# Tuning a minibinder against a CopG domain protein

The target was a ribbon-helix-helix CopG domain-containing protein from Bacillales: MNTSLQVRISKDLKERFQQVAKENNKDTSTLIRDWISSYVAKHQKPDEEVAAELYMAGYELQQVLGGREYVSKEFANQLQEYSLTDQKQFSQLVLSTYLDLELTVPSIVSKTYQGFAYSQMFLLGLVGDKPAGFNEKQNRTI

The starting design was a 72-residue minibinder: SENERQLERIWELIDRAFDTGDERDIRALKRAAKRFARKHGLRVYIRVDPHLVGVMFFRNGDPFYALFRALQ

Computed backbone of the complex, before any changes:
């Protein structure tokens, strides 16, 4: 169901926004919706159970592939790029990988579509070394 | 260090729970992981399946450590 969000801004700012959007052939509602979607995708985080399940699903795929060294740099780099730019492409590439290997897709994998923090957790599991907990660069907050 | 020794003990328990599937080994893993989490102010998620045994620790909602074993 669609709804609305109301935001108070100065008349001057509103008029300048509308004019700049018009000059760039941009629909203001579309711009705002895109900014909201990007903010949510960037800042929404999974709860701990979902994060752990995403990590474990990524790690399990790594192990099925034969270990970390069998996860190609090209595959990992493409997933990293999609995690930042296109959650749909991230989820589609992951899904196609399971299907190509004739594997059952874990239900948690669908949550990679929800945002950056979700897809990053899966990717961290996929590229982490065993044991992942002792890899300080992957587990550190810098 | 003591923390590394405790984490290595948790690894040993992960391996044992994975290899045996025995309820006593699973309980020992859960106890050790929860004790480590409590000692360090962490939250912990534990999963034990025939094909995957894992423990993930969180600090302030962020992943802190992840320890697991799965079929290769």
């Amino acid at each position: 169901m669609n709804t609305s969000l109301q935001v108070r801004i100065s008349k001057d700012l509103k008029e300048r926004f509308q004019q700049v959007a018009k000059e760039n052939n941009k629909d203001t509602s579309t711009l705002i919706r895109d900014w909201i979607s990007s903010y949510v995708a960037k800042h929404q985080k999974p709860d701990e159970e979902v994060a752990a399940e995403l990590y474990m699903a990524g790690y399990e795929l790594q192990q099925v592939l034969g270990g970390r060294e069998y996860v190609s740099k090209e595959f990992a780099n493409q997933l990293q790029e999609y995690s930042l730019t296109d959650q749909k492409q991230f989820s589609q590439l992951v899904l196609s990988t399971y299907l190509d290997l004739e594997l059952t897709v874990p239900s948690i994998v669908s949550k990679t579509y929800q945002g950056f923090a979700y897809s990053q957790m899966f990717l961290l599991g996929l590229v982490g070394d065993k044991p992942a907990g002792f890899n300080e660069k992957q587990n550190r907050t810098i | 260090s003591e923390n590394e020794r405790q984490l290595e003990r948790i690894w040993e328990l992960i391996d044992r729970a994975f290899d045996t599937g025995d309820e006593r080994d699973i309980r020992a893993l859960k106890r050790a992981a929860k004790r480590f989490a409590r000692k360090h102010g962490l939250r912990v998620y534990i999963r034990v399946d025939p094909h995957l045994v894992g423990v993930m620790f969180f600090r302030n909602g962020d992943p802190f450590y992840a320890l697991f074993r799965a079929l290769q």

The site centred on a target helix where acidic Glu48, Glu53 and Glu60 accompanied small Ala51 and Ala52 and bulkier Tyr55, Met56 and Tyr59. The binder laid three strands across it, beside a target loop around Pro131 and Gly133. All structures and binding effects here were computed rather than measured, and may be mistaken.

Each round modified the best design so far, and substitutions were carried forward only if they improved on it.

## The strands against the helix

Round 1 tried M56R in the binder's second strand, where methionine rested against target Ala52 and Tyr55. The variant was expected to be a weaker binder. It could not be placed reliably on the target, perhaps because burying a charge in this largely nonpolar patch is costly.

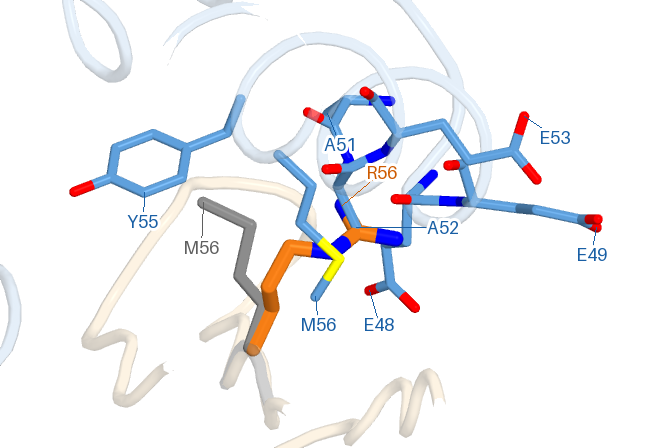
M56R overlaid on the earlier pose, with the old side chain gray, the new one orange and target residues, including Ala52 and Tyr55, blue. Only one of the repeated predictions is pictured each time, with dashes for its possible hydrogen bonds; the discussion ignores those that don't recur across predictions.

Round 2 made Y45A in the first strand. The tyrosine lay across target Glu49, Ala52 and Met56 and hydrogen-bonded to Glu53. A weaker binder was expected, with no dependable binding arrangement. Alanine presumably offered too little, lacking both the broad ring and its hydroxyl.

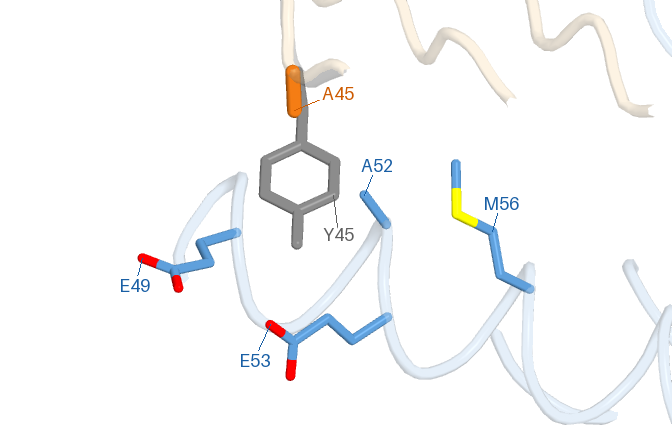
Y45A overlaid on the earlier pose, near target Glu49, Ala52, Glu53 and Met56.

In round 3, F58K replaced a second-strand phenylalanine that covered target Glu48, Ala51 and Ala52. This was expected to be a weaker binder, and its placement was uncertain. Although lysine could in principle pair with the glutamate, it probably made a poor cover for the alanines.

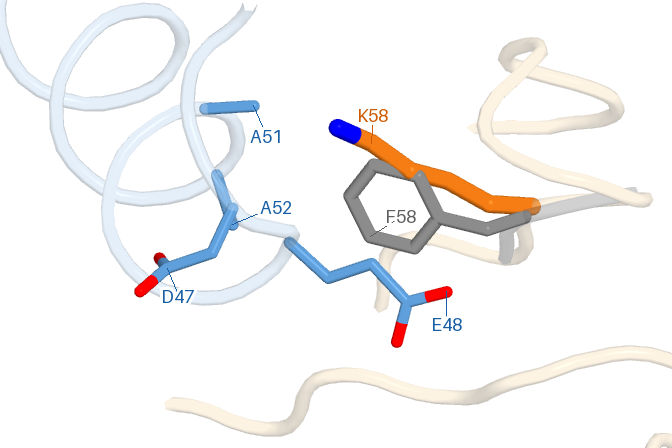
F58K overlaid on the earlier pose, near target Asp47, Glu48, Ala51 and Ala52.

Round 4 exchanged the same ring for a branched hydrophobic side chain, F58I. The expectation was again a weaker binder without a clear pose. Greasiness alone apparently could not replace the reach and flat face of phenylalanine.

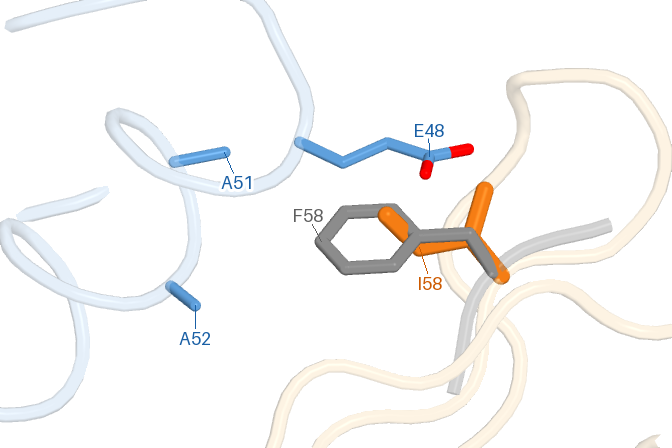
F58I overlaid on the starting pose, beside target Glu48, Ala51 and Ala52.

## The target loop and neighbouring helix

Round 5 combined W11M and F64V. Binder Trp11, in the first helix, touched target Pro131, while third-strand Phe64 had no consistent partner. The result was expected to be a stronger binder, and both substitutions were kept. Met11 made no lasting contact, Val64 grazed target Phe134, and binder His51 lost its hydrogen bond to target Glu60. These contacts did not explain the gain, and neither substitution was tested alone.

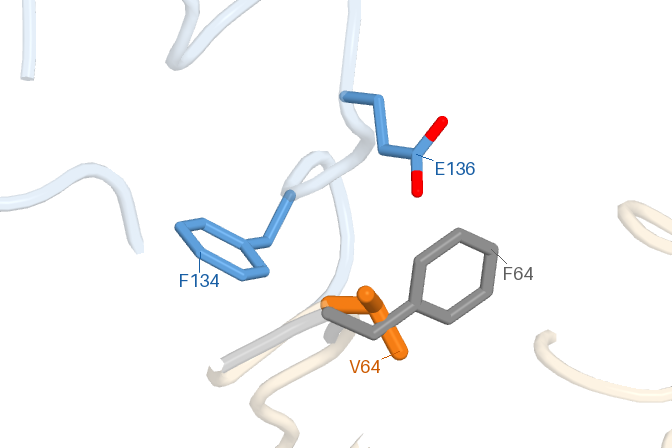
F64V beside target Phe134 and Glu136.

Round 6 repeated F58I in this new background, where the phenylalanine met target Glu48 and Ala51. This time a much weaker binder was expected. No trustworthy pose emerged, suggesting that the ring still mattered.

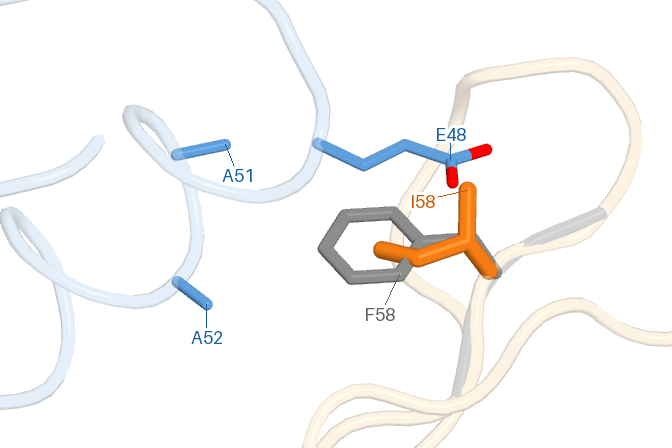
F58I overlaid on the round 5 pose, beside target Glu48, Ala51 and Ala52.

Round 7 introduced L67G, removing a third-strand leucine that only brushed target Pro131. The variant was expected to be a stronger binder and became the best design so far. Gly67 hardly reached target Phe134, but binder Leu7, Phe57 and Tyr65 all now pressed against that ring, while binder Ala66 left target Tyr55. Removing a side chain may have made room for the loop to settle among its neighbours.

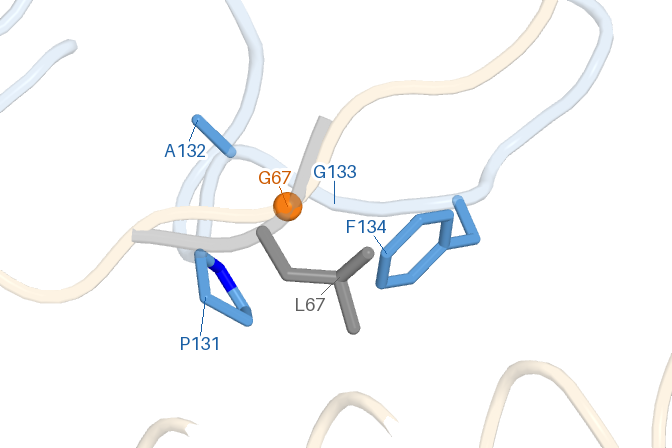
L67G beside the target loop from Pro131 to Phe134.

Round 8 tried G67W, putting the largest side chain where glycine skimmed target Phe134. This was expected to be a far weaker binder. The tryptophan found no stable partner and the binder shifted: its Ala66 regained target Tyr55, but its Leu7 lost Phe134 and its Tyr45 lost Glu53. With glycine ahead of both leucine and tryptophan, this position seemed to need space.

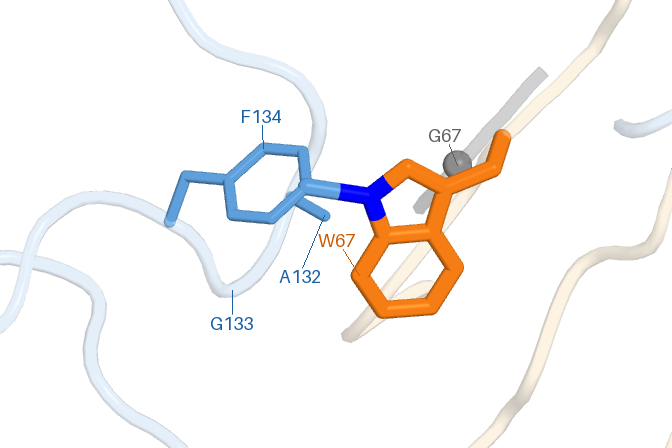
G67W beside target Ala132, Gly133 and Phe134.

In round 9, L71T changed a leucine in the binder's tail that lightly touched target Gln63. An equally strong binder, more or less, was expected, so leucine stayed. Threonine made the same glancing contact, consistent with a peripheral position.

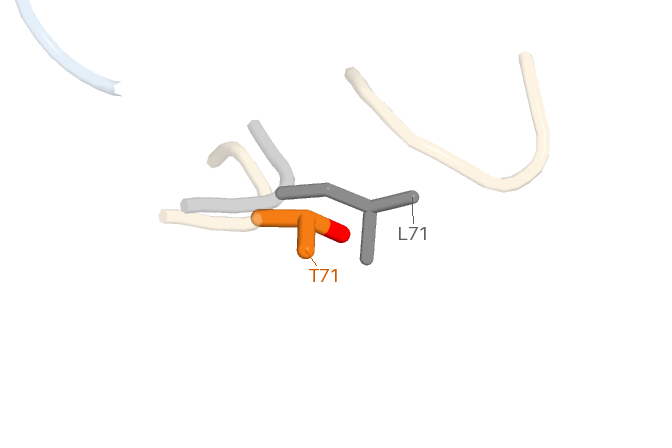
L71T, with no target residue close enough to be drawn.

Round 10 made F57M in the second strand, where the ring leaned on target Phe134. The variant was expected to be a weaker binder. Methionine held no steady contact, the pose moved, and binder Tyr65 also lost Phe134. Binder His40, His51 and Ala66 picked up target Phe134, Glu60 and Tyr55 respectively, which apparently did not repay the lost aromatic packing.

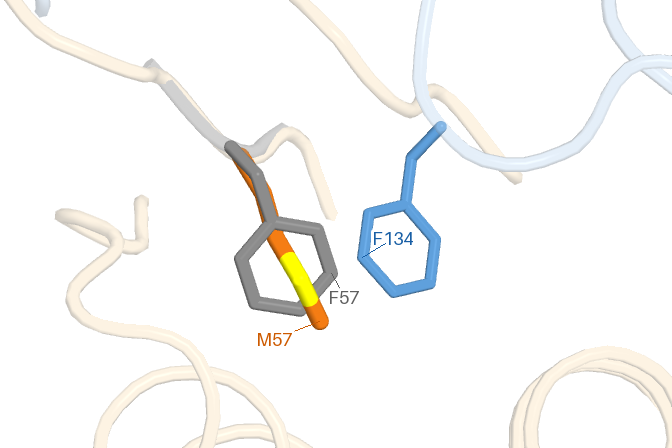
F57M beside target Phe134.

## The polar edge of the helix

Round 11 tested R47L in the first strand. The arginine formed salt bridges with target Glu53 and Glu60 and lay against target Met56. A much weaker binder was expected, and its position on the target was unresolved. Leucine retained hydrocarbon bulk but could not pair with the acids, a likely reason for the drop.

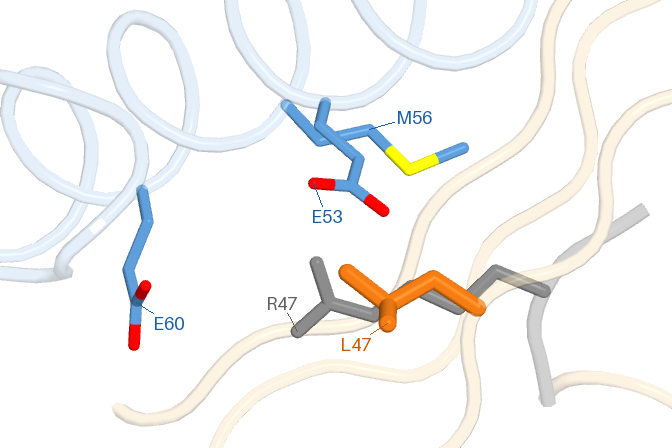
R47L near target Glu53, Met56 and Glu60.

In round 12, Q72H altered the binder's terminal residue, which touched and hydrogen-bonded to target Gln63. This was expected to be a weaker binder. Histidine sat against target Gly66 instead, and binder His51 regained its hydrogen bond to target Glu60. The flexible amide of glutamine may have suited Gln63 better than a rigid ring did.

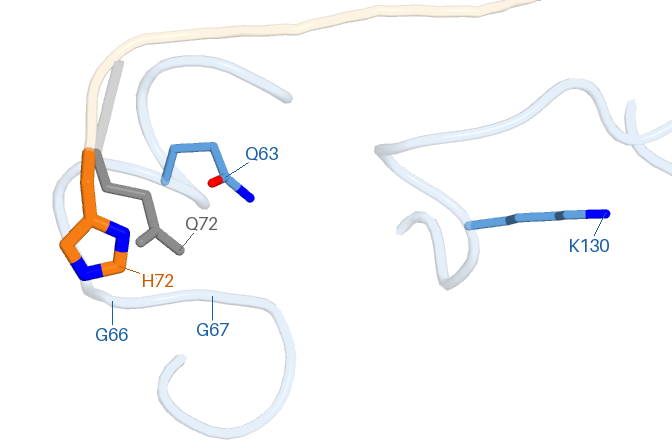
Q72H near target Gln63, Gly66, Gly67 and Lys130.

## The central face of the sheet

Round 13 paired F58M with Y65S. Binder Phe58 contacted target Glu48 and Ala51, and third-strand Tyr65 contacted target Phe134 and Glu136. The pair was expected to give a far weaker binder. Met58 kept only Glu48, Ser65 touched target Phe134 and Ile142, and binder Val55 also reached Phe134. Binder Tyr45 traded target Glu53 and Met56 for Glu48. Losing the rings plausibly disturbed packing across the sheet, though the two effects could not be separated.

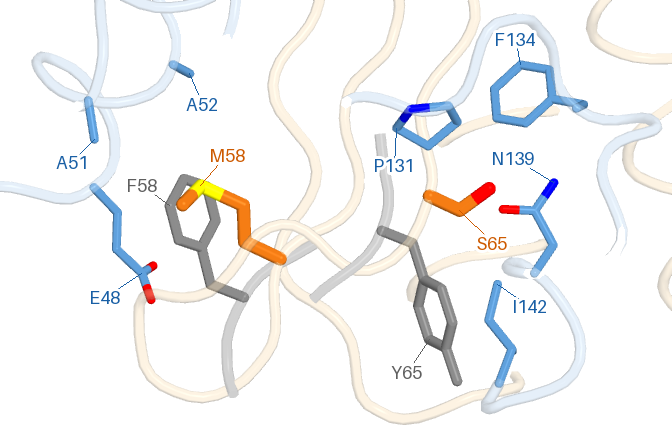
F58M and Y65S with target residues including Glu48, Ala51, Phe134 and Ile142.

Round 14 tried M56E at the binder methionine facing target Ala52 and Tyr55. The expectation was a much weaker binder, with no convincing pose. Both charges had now fared poorly here, pointing to a need for nonpolar packing. The acidic helix may also have repelled glutamate.

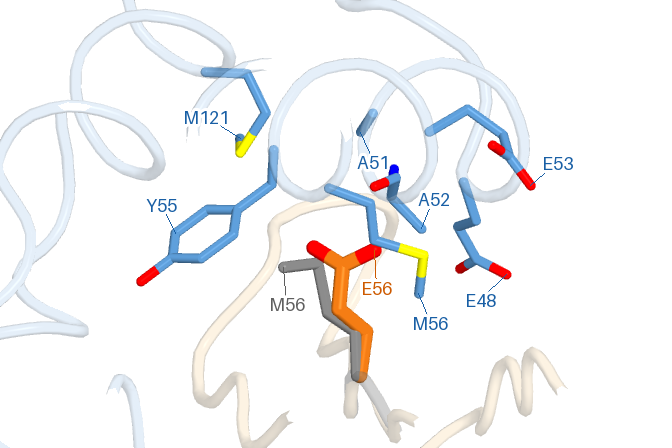
M56E overlaid on the earlier pose, near target Glu48, Ala52, Glu53 and Tyr55.

Round 15 placed a different ring over target Glu48 and Ala51 with F58H. This too was expected to be a far weaker binder, and it could not be positioned with confidence. Histidine is aromatic, but was probably too small and polar to stand in for phenylalanine.

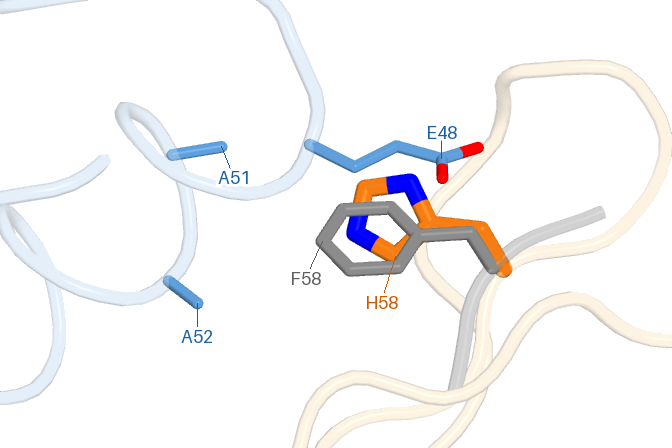
F58H overlaid on the earlier pose, beside target Glu48, Ala51 and Ala52.

Round 16 made F68M in the third strand, where phenylalanine lay against target Tyr55, Met56 and Tyr59. The variant was expected to be a stronger binder and was kept. Methionine retained those partners, and the binder's Met56 gained contact with target Met121. A flexible chain may have fitted between the tyrosines more easily, letting the sheet sit more snugly.

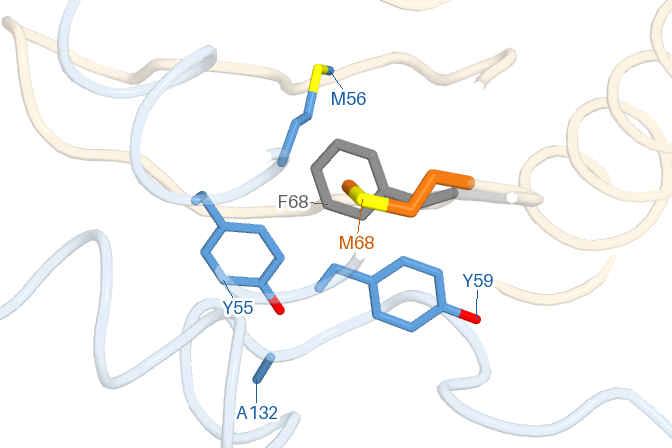
F68M near target Tyr55, Met56, Tyr59 and Ala132.

## The whole interface

The best design overall carried W11M, F64V, L67G and F68M. It had a confidently modelled interface and was expected to be a much stronger binder than the start.

Its sequence was: SENERQLERIMELIDRAFDTGDERDIRALKRAAKRFARKHGLRVYIRVDPHLVGVMFFRNGDPVYAGMRALQ

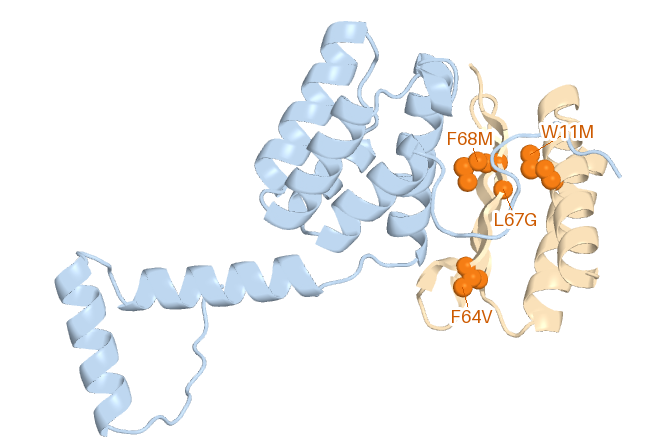
The final complex, with the target pale blue, the binder pale orange and side chains that differ from the start as orange spheres.

Against the target helix, the predictions favored a nonpolar centre on the binder: Phe58 over Glu48 and Ala51, Met56 over Ala52 and Tyr55, and a flexible Met68 against Tyr55 and Tyr59. Around it they favored polar partners, with binder Tyr45 hydrogen-bonding to target Glu53, Arg47 bridging Glu53 and Glu60, and Gln72 beside Gln63. Salt bridges from binder Arg43 to target Glu48 and binder Asp62 to target Lys45 were present but untested.

At the loop, the predictions favored surrounding target Phe134 with binder Leu7, Phe57 and Tyr65, with glycine at position 67 apparently leaving room. The changes they argued against in the binder were charge at 56, bulk at 67, loss of the positive charge at 47, and replacement of the aromatic residues at 45, 57 and 58.